Substitutions in a minibinder directed at a YolD-like protein

A phenylalanine, the penultimate residue of the chain, gave an aromatic landmark to the site addressed on a YolD-like family protein from Ammoniphilus oxalaticus. Around it, helices and strands formed a surface of aliphatic side chains bordered by charged ones. All structures were computer models, and effects on binding were predicted from their interfaces, not measured.

Target sequence, possibly a single domain: MIKDRGNIKWTSMMLAEHRGLLQQLEESARDVNPPVKSAEELAELAEQAAWALEQRRIVTISYWQNKRKQTTSGLIKQIDRRTQALMIVTECGGVSWIAAKTIFSFE

Starting 75-residue minibinder: SMAELEREAARSIELLERRNSEILGRLAASGKATPEEYQRAKDFAMIPLEILKEQLADMLAEARRRIAAGLPPHQ

Co-folded model of the target and the binder:
């Protein structure tokens, strides 16, 4: 199901009005960037991640990749400050590295 | 004005720094985190702060360019 193809950087009404033509736009929207986050959003992300680390809980991470909203669930096992990335280990043992700049939320 | 934008940026950074200190302080006081877990939380808390600083630096640079061009410094 194509649910989040319209989750594109908001710069004009043109993007909103063309949601009905999203399939064509998604294929040609190579310049779409992740939304810029406010200070409050960044603080909330820090709190959510700290809470997940303290509780050692599986989290669901919503993030932006390849001009699409993605989700991954797992444990945060490593933080690389040099690359600003998180290592997530899924329940199946898979490893994903997610750039923090792309993250919308931890659940 | 440029001065107002700079003050707003500084307040945003200070806010996030303060909230990071509160988060890490609560984690340390809980006694539940190993030193390794605490370090991971500390490392992660710095990343949103670094991102905020980068975003604000970009905003301020754009405002300076607009003023130099005789335009309003709108964000």
């Amino acid at each position: 199901m194509i649910k989040d193809r319209g989750n594109i950087k908001w710069t004009s009404m043109m993007l909103a009005e063309h949601r009905g033509l999203l399939q064509q736009l998604e294929e040609s929207a190579r310049d779409v960037n992740p939304p810029v986050k406010s200070a409050e959003e960044l603080a909330e992300l820090a709190e959510q991640a700290a809470w997940a680390l303290e509780q050692r809980r599986i989290v669901t991470i919503s993030y932006w990749q390849n001009k699409r909203k993605q989700t991954t669930s797992g444990l945060i096992k490593q933080i690389d400050r040099r690359t600003q990335a998180l290592m997530i280990v899924t329940e199946c043992g898979g490893v994903s590295w997610i750039a923090a700049k792309t993250i919308f939320s931890f659940e | 004005s440029m001065a107002e934008l700079e003050r707003e940026a500084a307040r945003s950074i200070e806010l996030l720094e303060r909230r990071n200190s509160e988060i890490l302080g609560r984690l340390a006081a809980s006694g539940k985190a190993t030193p390794e877990e605490y370090q991971r939380a500390k490392d992660f808390a710095m990343i949103p702060l670094e991102i905020l600083k980068e975003q604000l630096a970009d905003m301020l640079a754009e405002a300076r360019r607009r003023i130099a061009a005789g335009l309003p410094p709108h964000q």

The binder engaged the target with two helices and their connecting loop. Its Phe44, on helix 2, lay against target Phe106, Ala46, Ala49, Ile79 and Leu86, while its Leu16, Pro48, Ile51 and Leu52 gathered around target Leu42. Every substitution was made in the best binder available at the time, termed the template.

(1) Following R40M and D58R, the complex showed improved predicted binding. On helix 2, binder Arg40 had only grazed target Leu53 and the strand from Ile76 to Ile79, whereas methionine packed against Leu53 and Gln78, plausibly suiting this partly hydrophobic patch. Binder position 58 made no lasting contact in either form. Elsewhere, binder Phe44 gained target Leu45, binder Ile47 gained target Ala100, and binder Met46 lost target Arg81. Both substitutions entered the template.

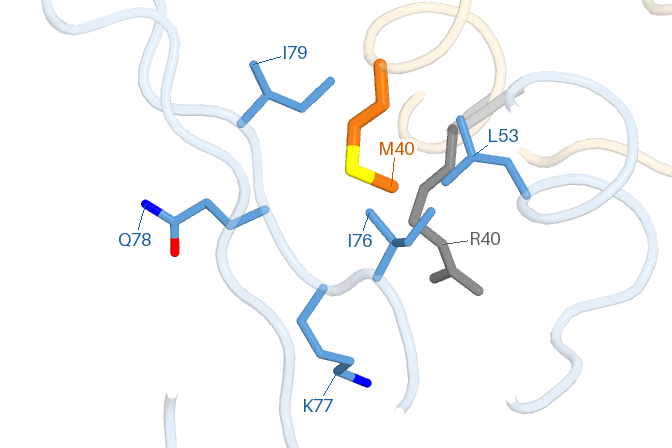
R40M beside target Leu53 and Ile76 to Ile79, with the old side chain in gray, the new one in orange and target residues in blue. Throughout, dashed lines are the polar contacts of just the one model drawn; a bond that most other predictions lack is treated as absent in the text.

(2) For the L15D/I23W variant, predicted binding deteriorated sharply. On helix 1, binder Leu15 had brushed target Ala39 and Glu40, and binder Ile23 had rested on target Ala46 and Glu47. The variant could not be placed reliably. Repulsion between aspartate and target Glu40, or crowding by tryptophan, could have been responsible.

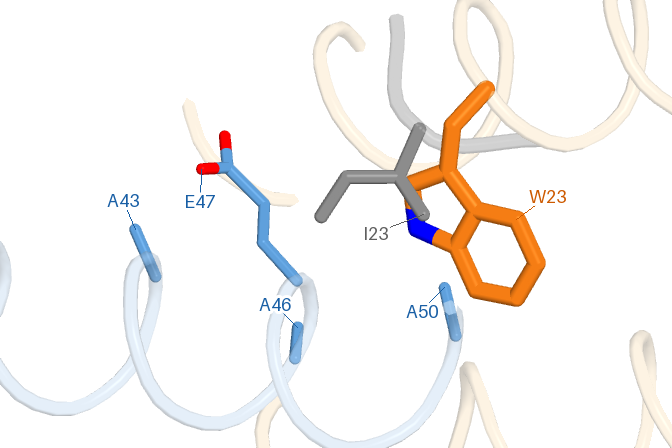
I23W with target Ala43, Ala46, Glu47 and Ala50.

(3) The computed outcome of E54W for engagement of the target was a loss. Binder Glu54, on helix 2, had formed a salt bridge with target Lys101. Tryptophan, which cannot pair with that charge, only skimmed target Asn33, and the binder shifted position.

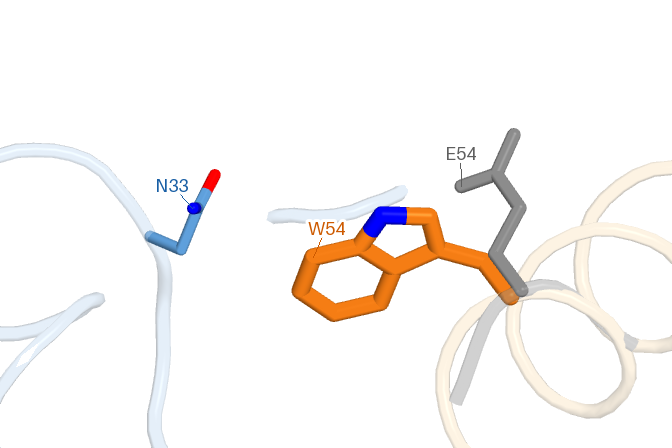
E54W and target Asn33, with the old binder superposed on the new pose.

(4) With the template as the baseline, S21A and L52F lowered predicted affinity. Binder Ser21 on helix 1 had no regular partner, whereas binder Leu52 on helix 2 had fitted against target Ala39 and Leu42. No dependable complex emerged. A poorly fitting ring seemed the likelier cause, although this design did not separate the substitutions.

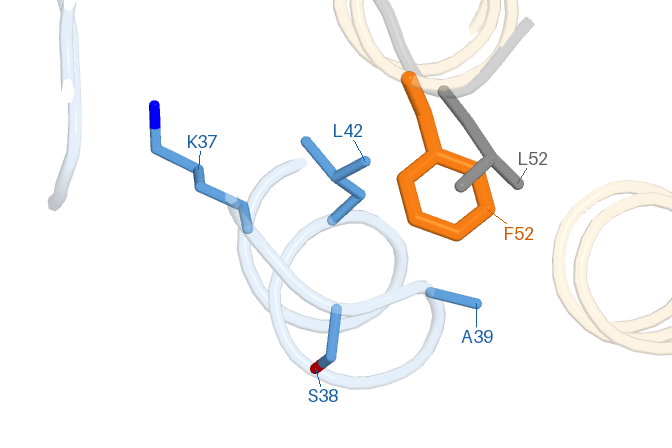
L52F overlaid on the earlier pose, with target Lys37, Ser38, Ala39 and Leu42.

(5) Following L16K, modelled binding was severely impaired. Binder Leu16, on helix 1, had covered target Leu42 and Ala43. The variant's placement was uncertain, but burying a charge against these nonpolar residues was probably costly.

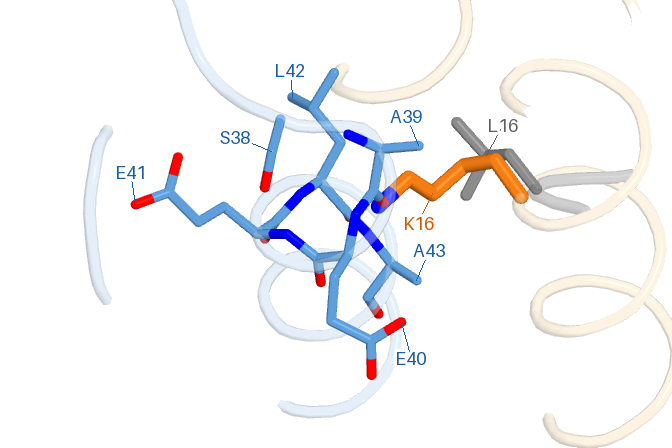
L16K overlaid on the earlier pose, with target Ser38 to Ala43.

(6) For the E50S variant, predicted binding persisted about unchanged, and the template was kept. Binder Glu50, on helix 2, had hydrogen-bonded to target Gln84, while the shorter serine found no stable partner. The bond apparently contributed little, as is common where water competes.

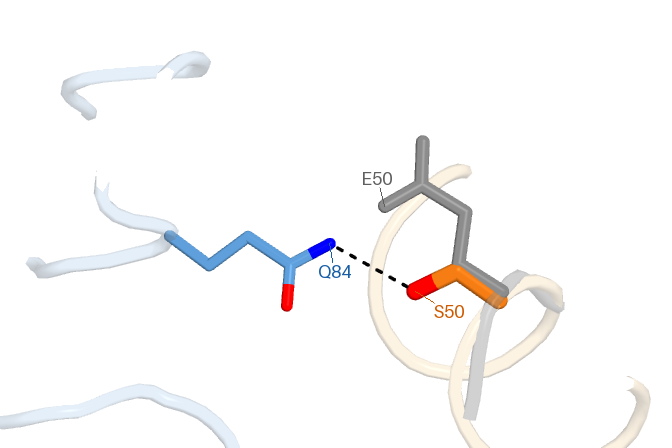
E50S and target Gln84, with the old binder superposed on the new pose.

(7) The predicted outcome of N20Q with L27I was a large loss of binding. On helix 1, binder Asn20 had lightly touched target Ala46, and binder Leu27 had leaned on target Glu54. Lengthening the amide or introducing β-branching might have disturbed the fit, but without a credible model of the complex the cause stayed unresolved.

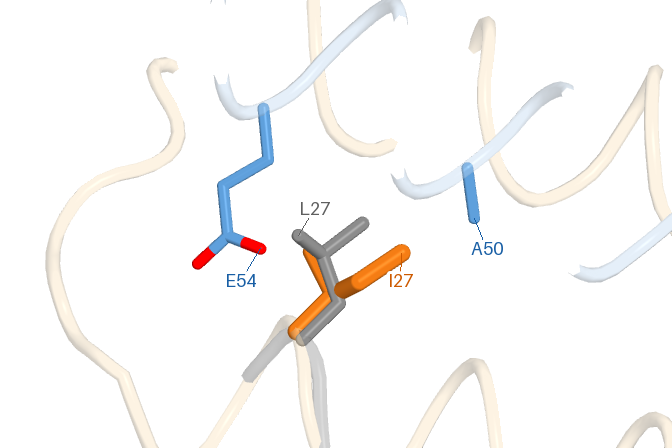
L27I overlaid on the earlier pose, with target Ala50 and Glu54.

(8) Relative to the template, E37Y kept predicted affinity near baseline and was not adopted. Binder Glu37, early in helix 2, had both packed against target Arg56 and paired with its charge. Tyrosine preserved the packing alone, suggesting that the salt bridge was replaceable. Binder Met46 regained target Arg81, while binder Phe44 lost target Leu45.

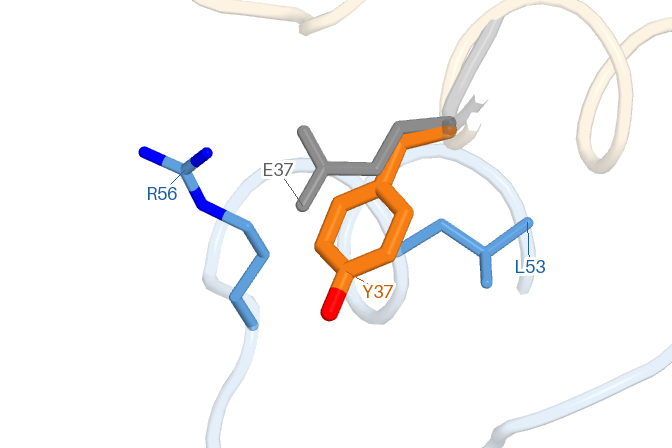
E37Y near target Leu53 and Arg56, with the old binder superposed on the new pose.

(9) Following E54H, the complex showed impaired predicted binding. No well-defined arrangement was found, and histidine could not have offered target Lys101 the negative charge of binder Glu54. Together with E54W, this suggested that the carboxylate was useful in this template.

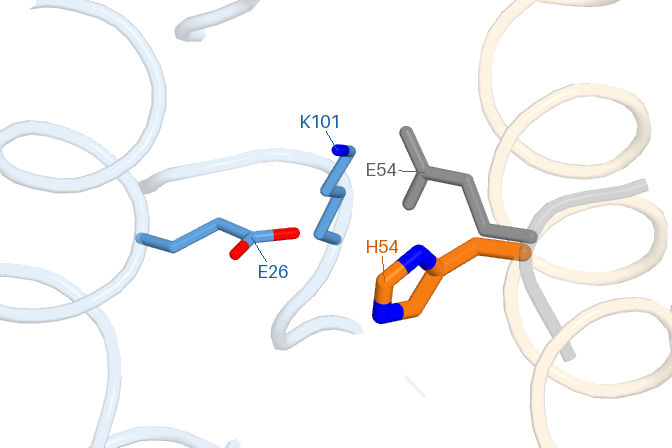
E54H overlaid on the earlier pose, with target Glu26 and Lys101.

(10) For the variant carrying L52F alone, computed binding deteriorated. As in design 4, the binder could not be positioned with confidence, so S21A was not needed for a loss. The space beside target Ala39 and Leu42 probably accommodated leucine better than a larger, rigid ring.

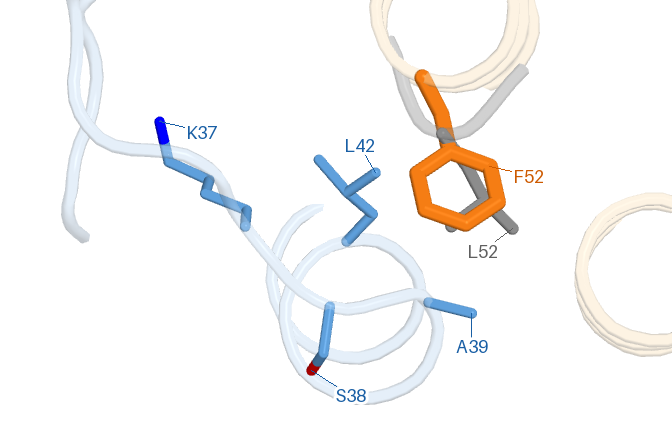
L52F with target Lys37, Ser38, Ala39 and Leu42.

(11) The modelled outcome of M40R with A69S was a loss of engagement. Binder Met40 had contacted target Leu53 and Gln78, whereas binder Ala69, late in helix 2, lay outside the interface. The variant's geometry was uncertain. Because binder Arg58 remained, the result pointed to methionine as the useful part of design 1, although A69S prevented a clean assignment.

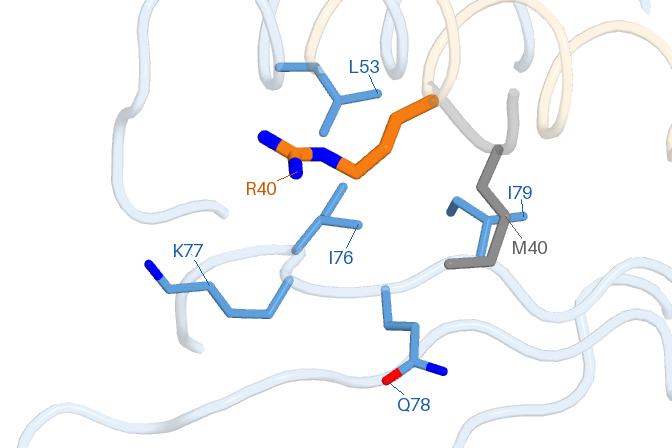
M40R with target Leu53 and Ile76 to Ile79.

(12) Against the template, I51K greatly lowered expected affinity. Binder Ile51, on helix 2, had packed against target Leu42 and Lys101. No convincing complex was obtained, perhaps because the new lysine brought positive charge to both a hydrophobic residue and another lysine.

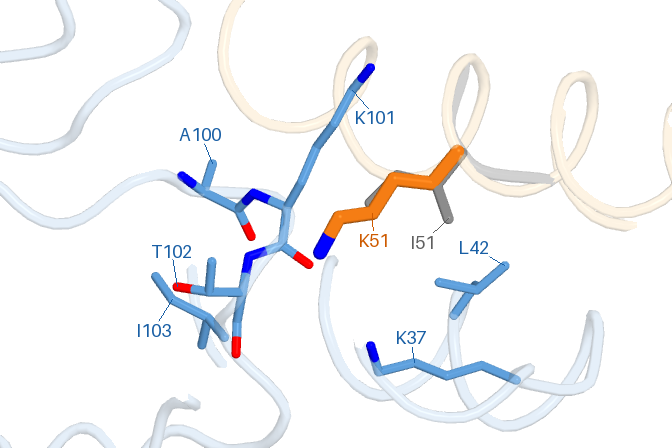
I51K overlaid on the earlier pose, with target Lys37, Leu42 and Ala100 to Ile103.

(13) Following S12E, the complex showed improved predicted binding, and this design became the template. Serine and glutamate at this helix 1 position both made only glancing contact with target Ala39, so the contacts did not explain the gain.

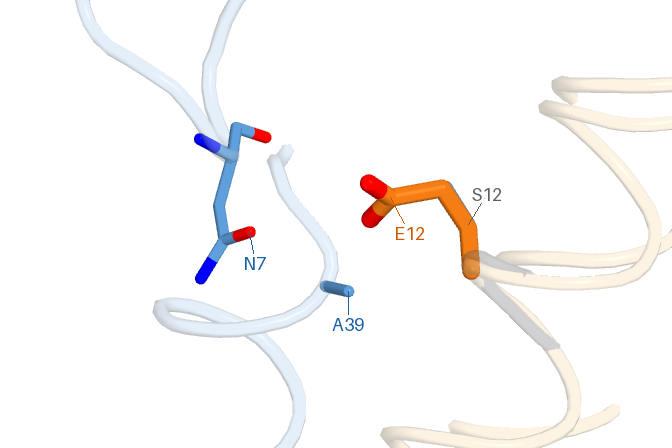
S12E near target Asn7 and Ala39, with the old binder superposed on the new pose.

(14) For the E12Y/Q75R variant, binding was predicted to deteriorate greatly. Binder Glu12 had just reached target Ala39, and the binder's terminal Gln75 had no persistent contact. The variant gave no trustworthy pose. Ring bulk or the more positive net charge may have mattered, but neither substitution was isolated.

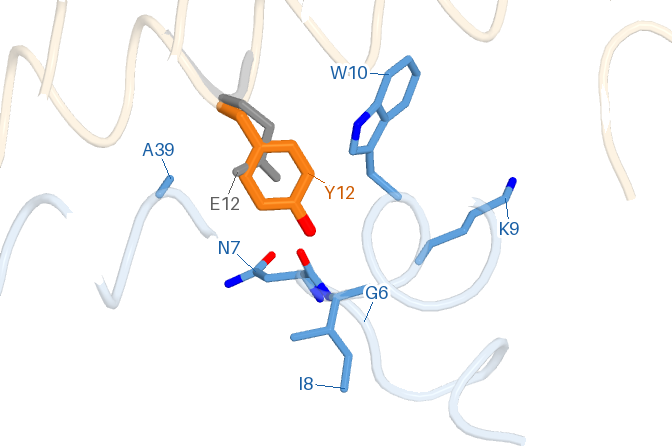
E12Y overlaid on the earlier pose, with target Gly6 to Trp10 and Ala39.

(15) The predicted outcome of P48L for engagement of the target was a large improvement. Within helix 2, binder Pro48 had packed against target Leu42, and leucine extended this to target Leu45 and Ala46. It probably filled the hydrophobic surface better, and its backbone NH may have steadied the helix. Binder Glu12 and Leu15 also settled onto target Ala39, with the glutamate hydrogen-bonding to its backbone. The gain came although binder Ile47 lost target Ala100, binder Ile51 lost target Leu42, and binder Glu54 lost its salt bridge to target Lys101. P48L joined the template.

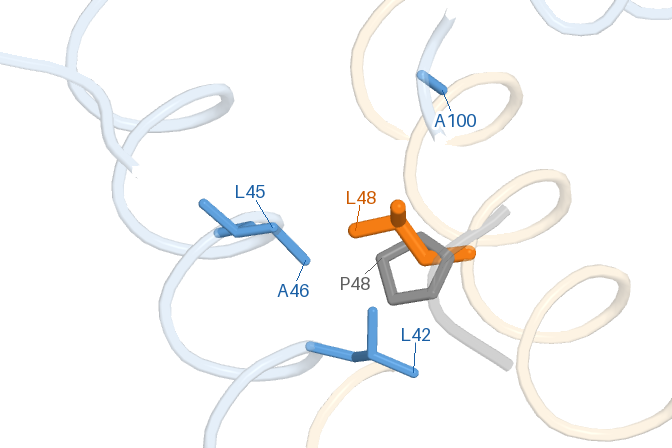
P48L with target Leu42, Leu45, Ala46 and Ala100.

(16) With the template as the baseline, A33V and E50V left computed affinity about level and were not retained. In the binder's loop, Ala33 had grazed target Arg56, whereas valine rested against target Glu54. Binder Glu50 gave up a salt bridge to target Arg81 and a hydrogen bond to target Gln84, which its replacement scarcely reached. The effects were presumably small or offsetting.

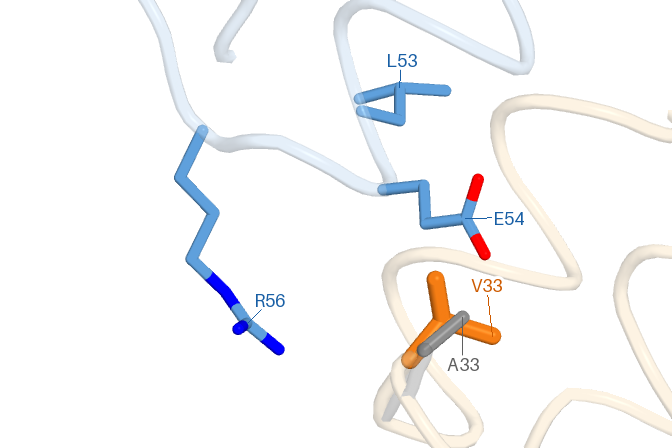
A33V with target Leu53, Glu54 and Arg56.

(17) Following L15R and M40V, predicted binding was essentially unchanged, and the template stood. Binder Leu15 had lain against target Ala39 and Glu40, while arginine merely brushed Ala39. Binder Val40 kept methionine's packing against target Leu53 and Gln78 but not Lys77 and Ile79, suggesting that a smaller nonpolar residue could serve. Binder Ile47 picked up target Ile79, while binder Glu37 and Met46 lost their packing against target Arg56 and Arg81, respectively.

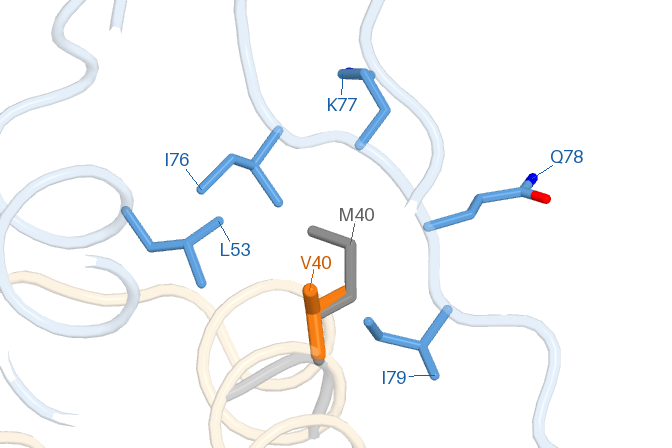
M40V near target Leu53 and Ile76 to Ile79, with the old binder superposed on the new pose.

(18) For the L48F variant, modelled binding deteriorated. Phenylalanine retained leucine's contacts with target Leu42, Leu45 and Ala46 and added Ala100. However, binder Phe44, one turn away, exchanged target Leu45 and Ala46 for Leu53 and Ile76. The extra bulk probably displaced this neighbor from a better seat.

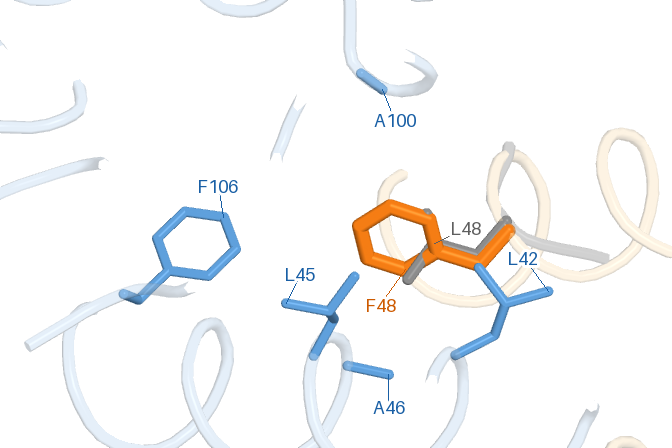
L48F with target Leu42, Leu45, Ala46, Ala100 and Phe106.

(19) The predicted outcome of L27I with E37S was no appreciable change, and neither was carried forward. Binder Ile27 kept target Glu54 and added Ala50 and Trp51, while binder Ser37 forfeited the salt bridge and close packing with target Arg56. Binder Ile23 and Arg26 also reached target Trp51, but binder Ile23 and Phe44 lost target Ala46 and Leu45, respectively. The tolerance of isoleucine here cast suspicion on N20Q in design 7, although the backgrounds differed.

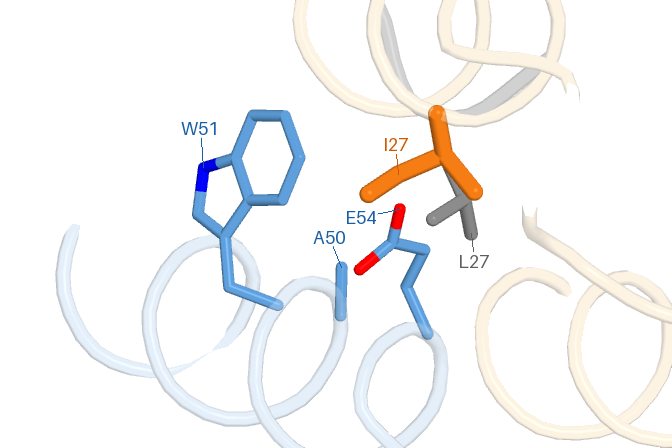
L27I near target Ala50, Trp51 and Glu54, with the old binder superposed on the new pose.

Design 15, carrying S12E, R40M, P48L and D58R, was the best overall. Its interface was modelled with confidence, and it was predicted to bind far better than the starting binder.

Final sequence: SMAELEREAAREIELLERRNSEILGRLAASGKATPEEYQMAKDFAMILLEILKEQLARMLAEARRRIAAGLPPHQ

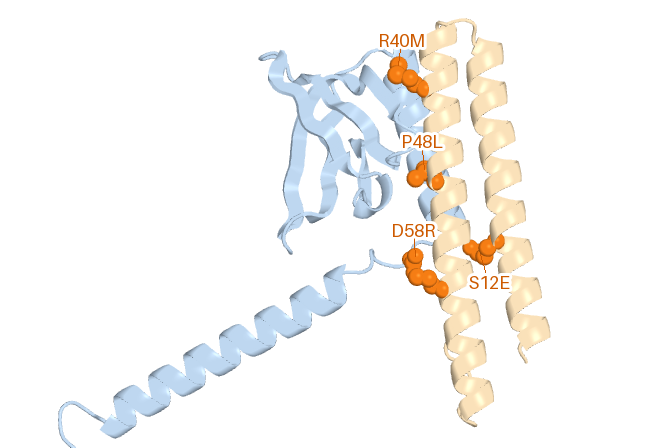
The final complex, with the target in pale blue, the binder in pale orange and side chains that differ from the start as orange spheres.

The predictions favored a closely fitted hydrophobic face over target Leu42, Leu45 and Ala46. On the binder, this meant leucine at 16, 48 and 52 and isoleucine at 51, beside Phe44, which reached target Phe106 but was never varied. Leucine outperformed both proline and phenylalanine at 48. A nonpolar residue at binder position 40, methionine or apparently valine, suited target Leu53 and Gln78, and glutamate was preferred to serine at binder position 12, near target Ala39.

Polar contacts from binder positions 37 and 50 appeared replaceable. Binder Glu54 outperformed histidine and tryptophan, although its salt bridge was absent from the final model, and the salt bridges from binder Arg19 and Arg26 to target Glu47 went untested. The predictions argued for avoiding lysine at binder positions 16 and 51 and phenylalanine at 48 and 52. Less certainly, since each appeared only in a pair of substitutions, they also disfavored binder Tyr12, Asp15, Gln20, Trp23 and Arg40.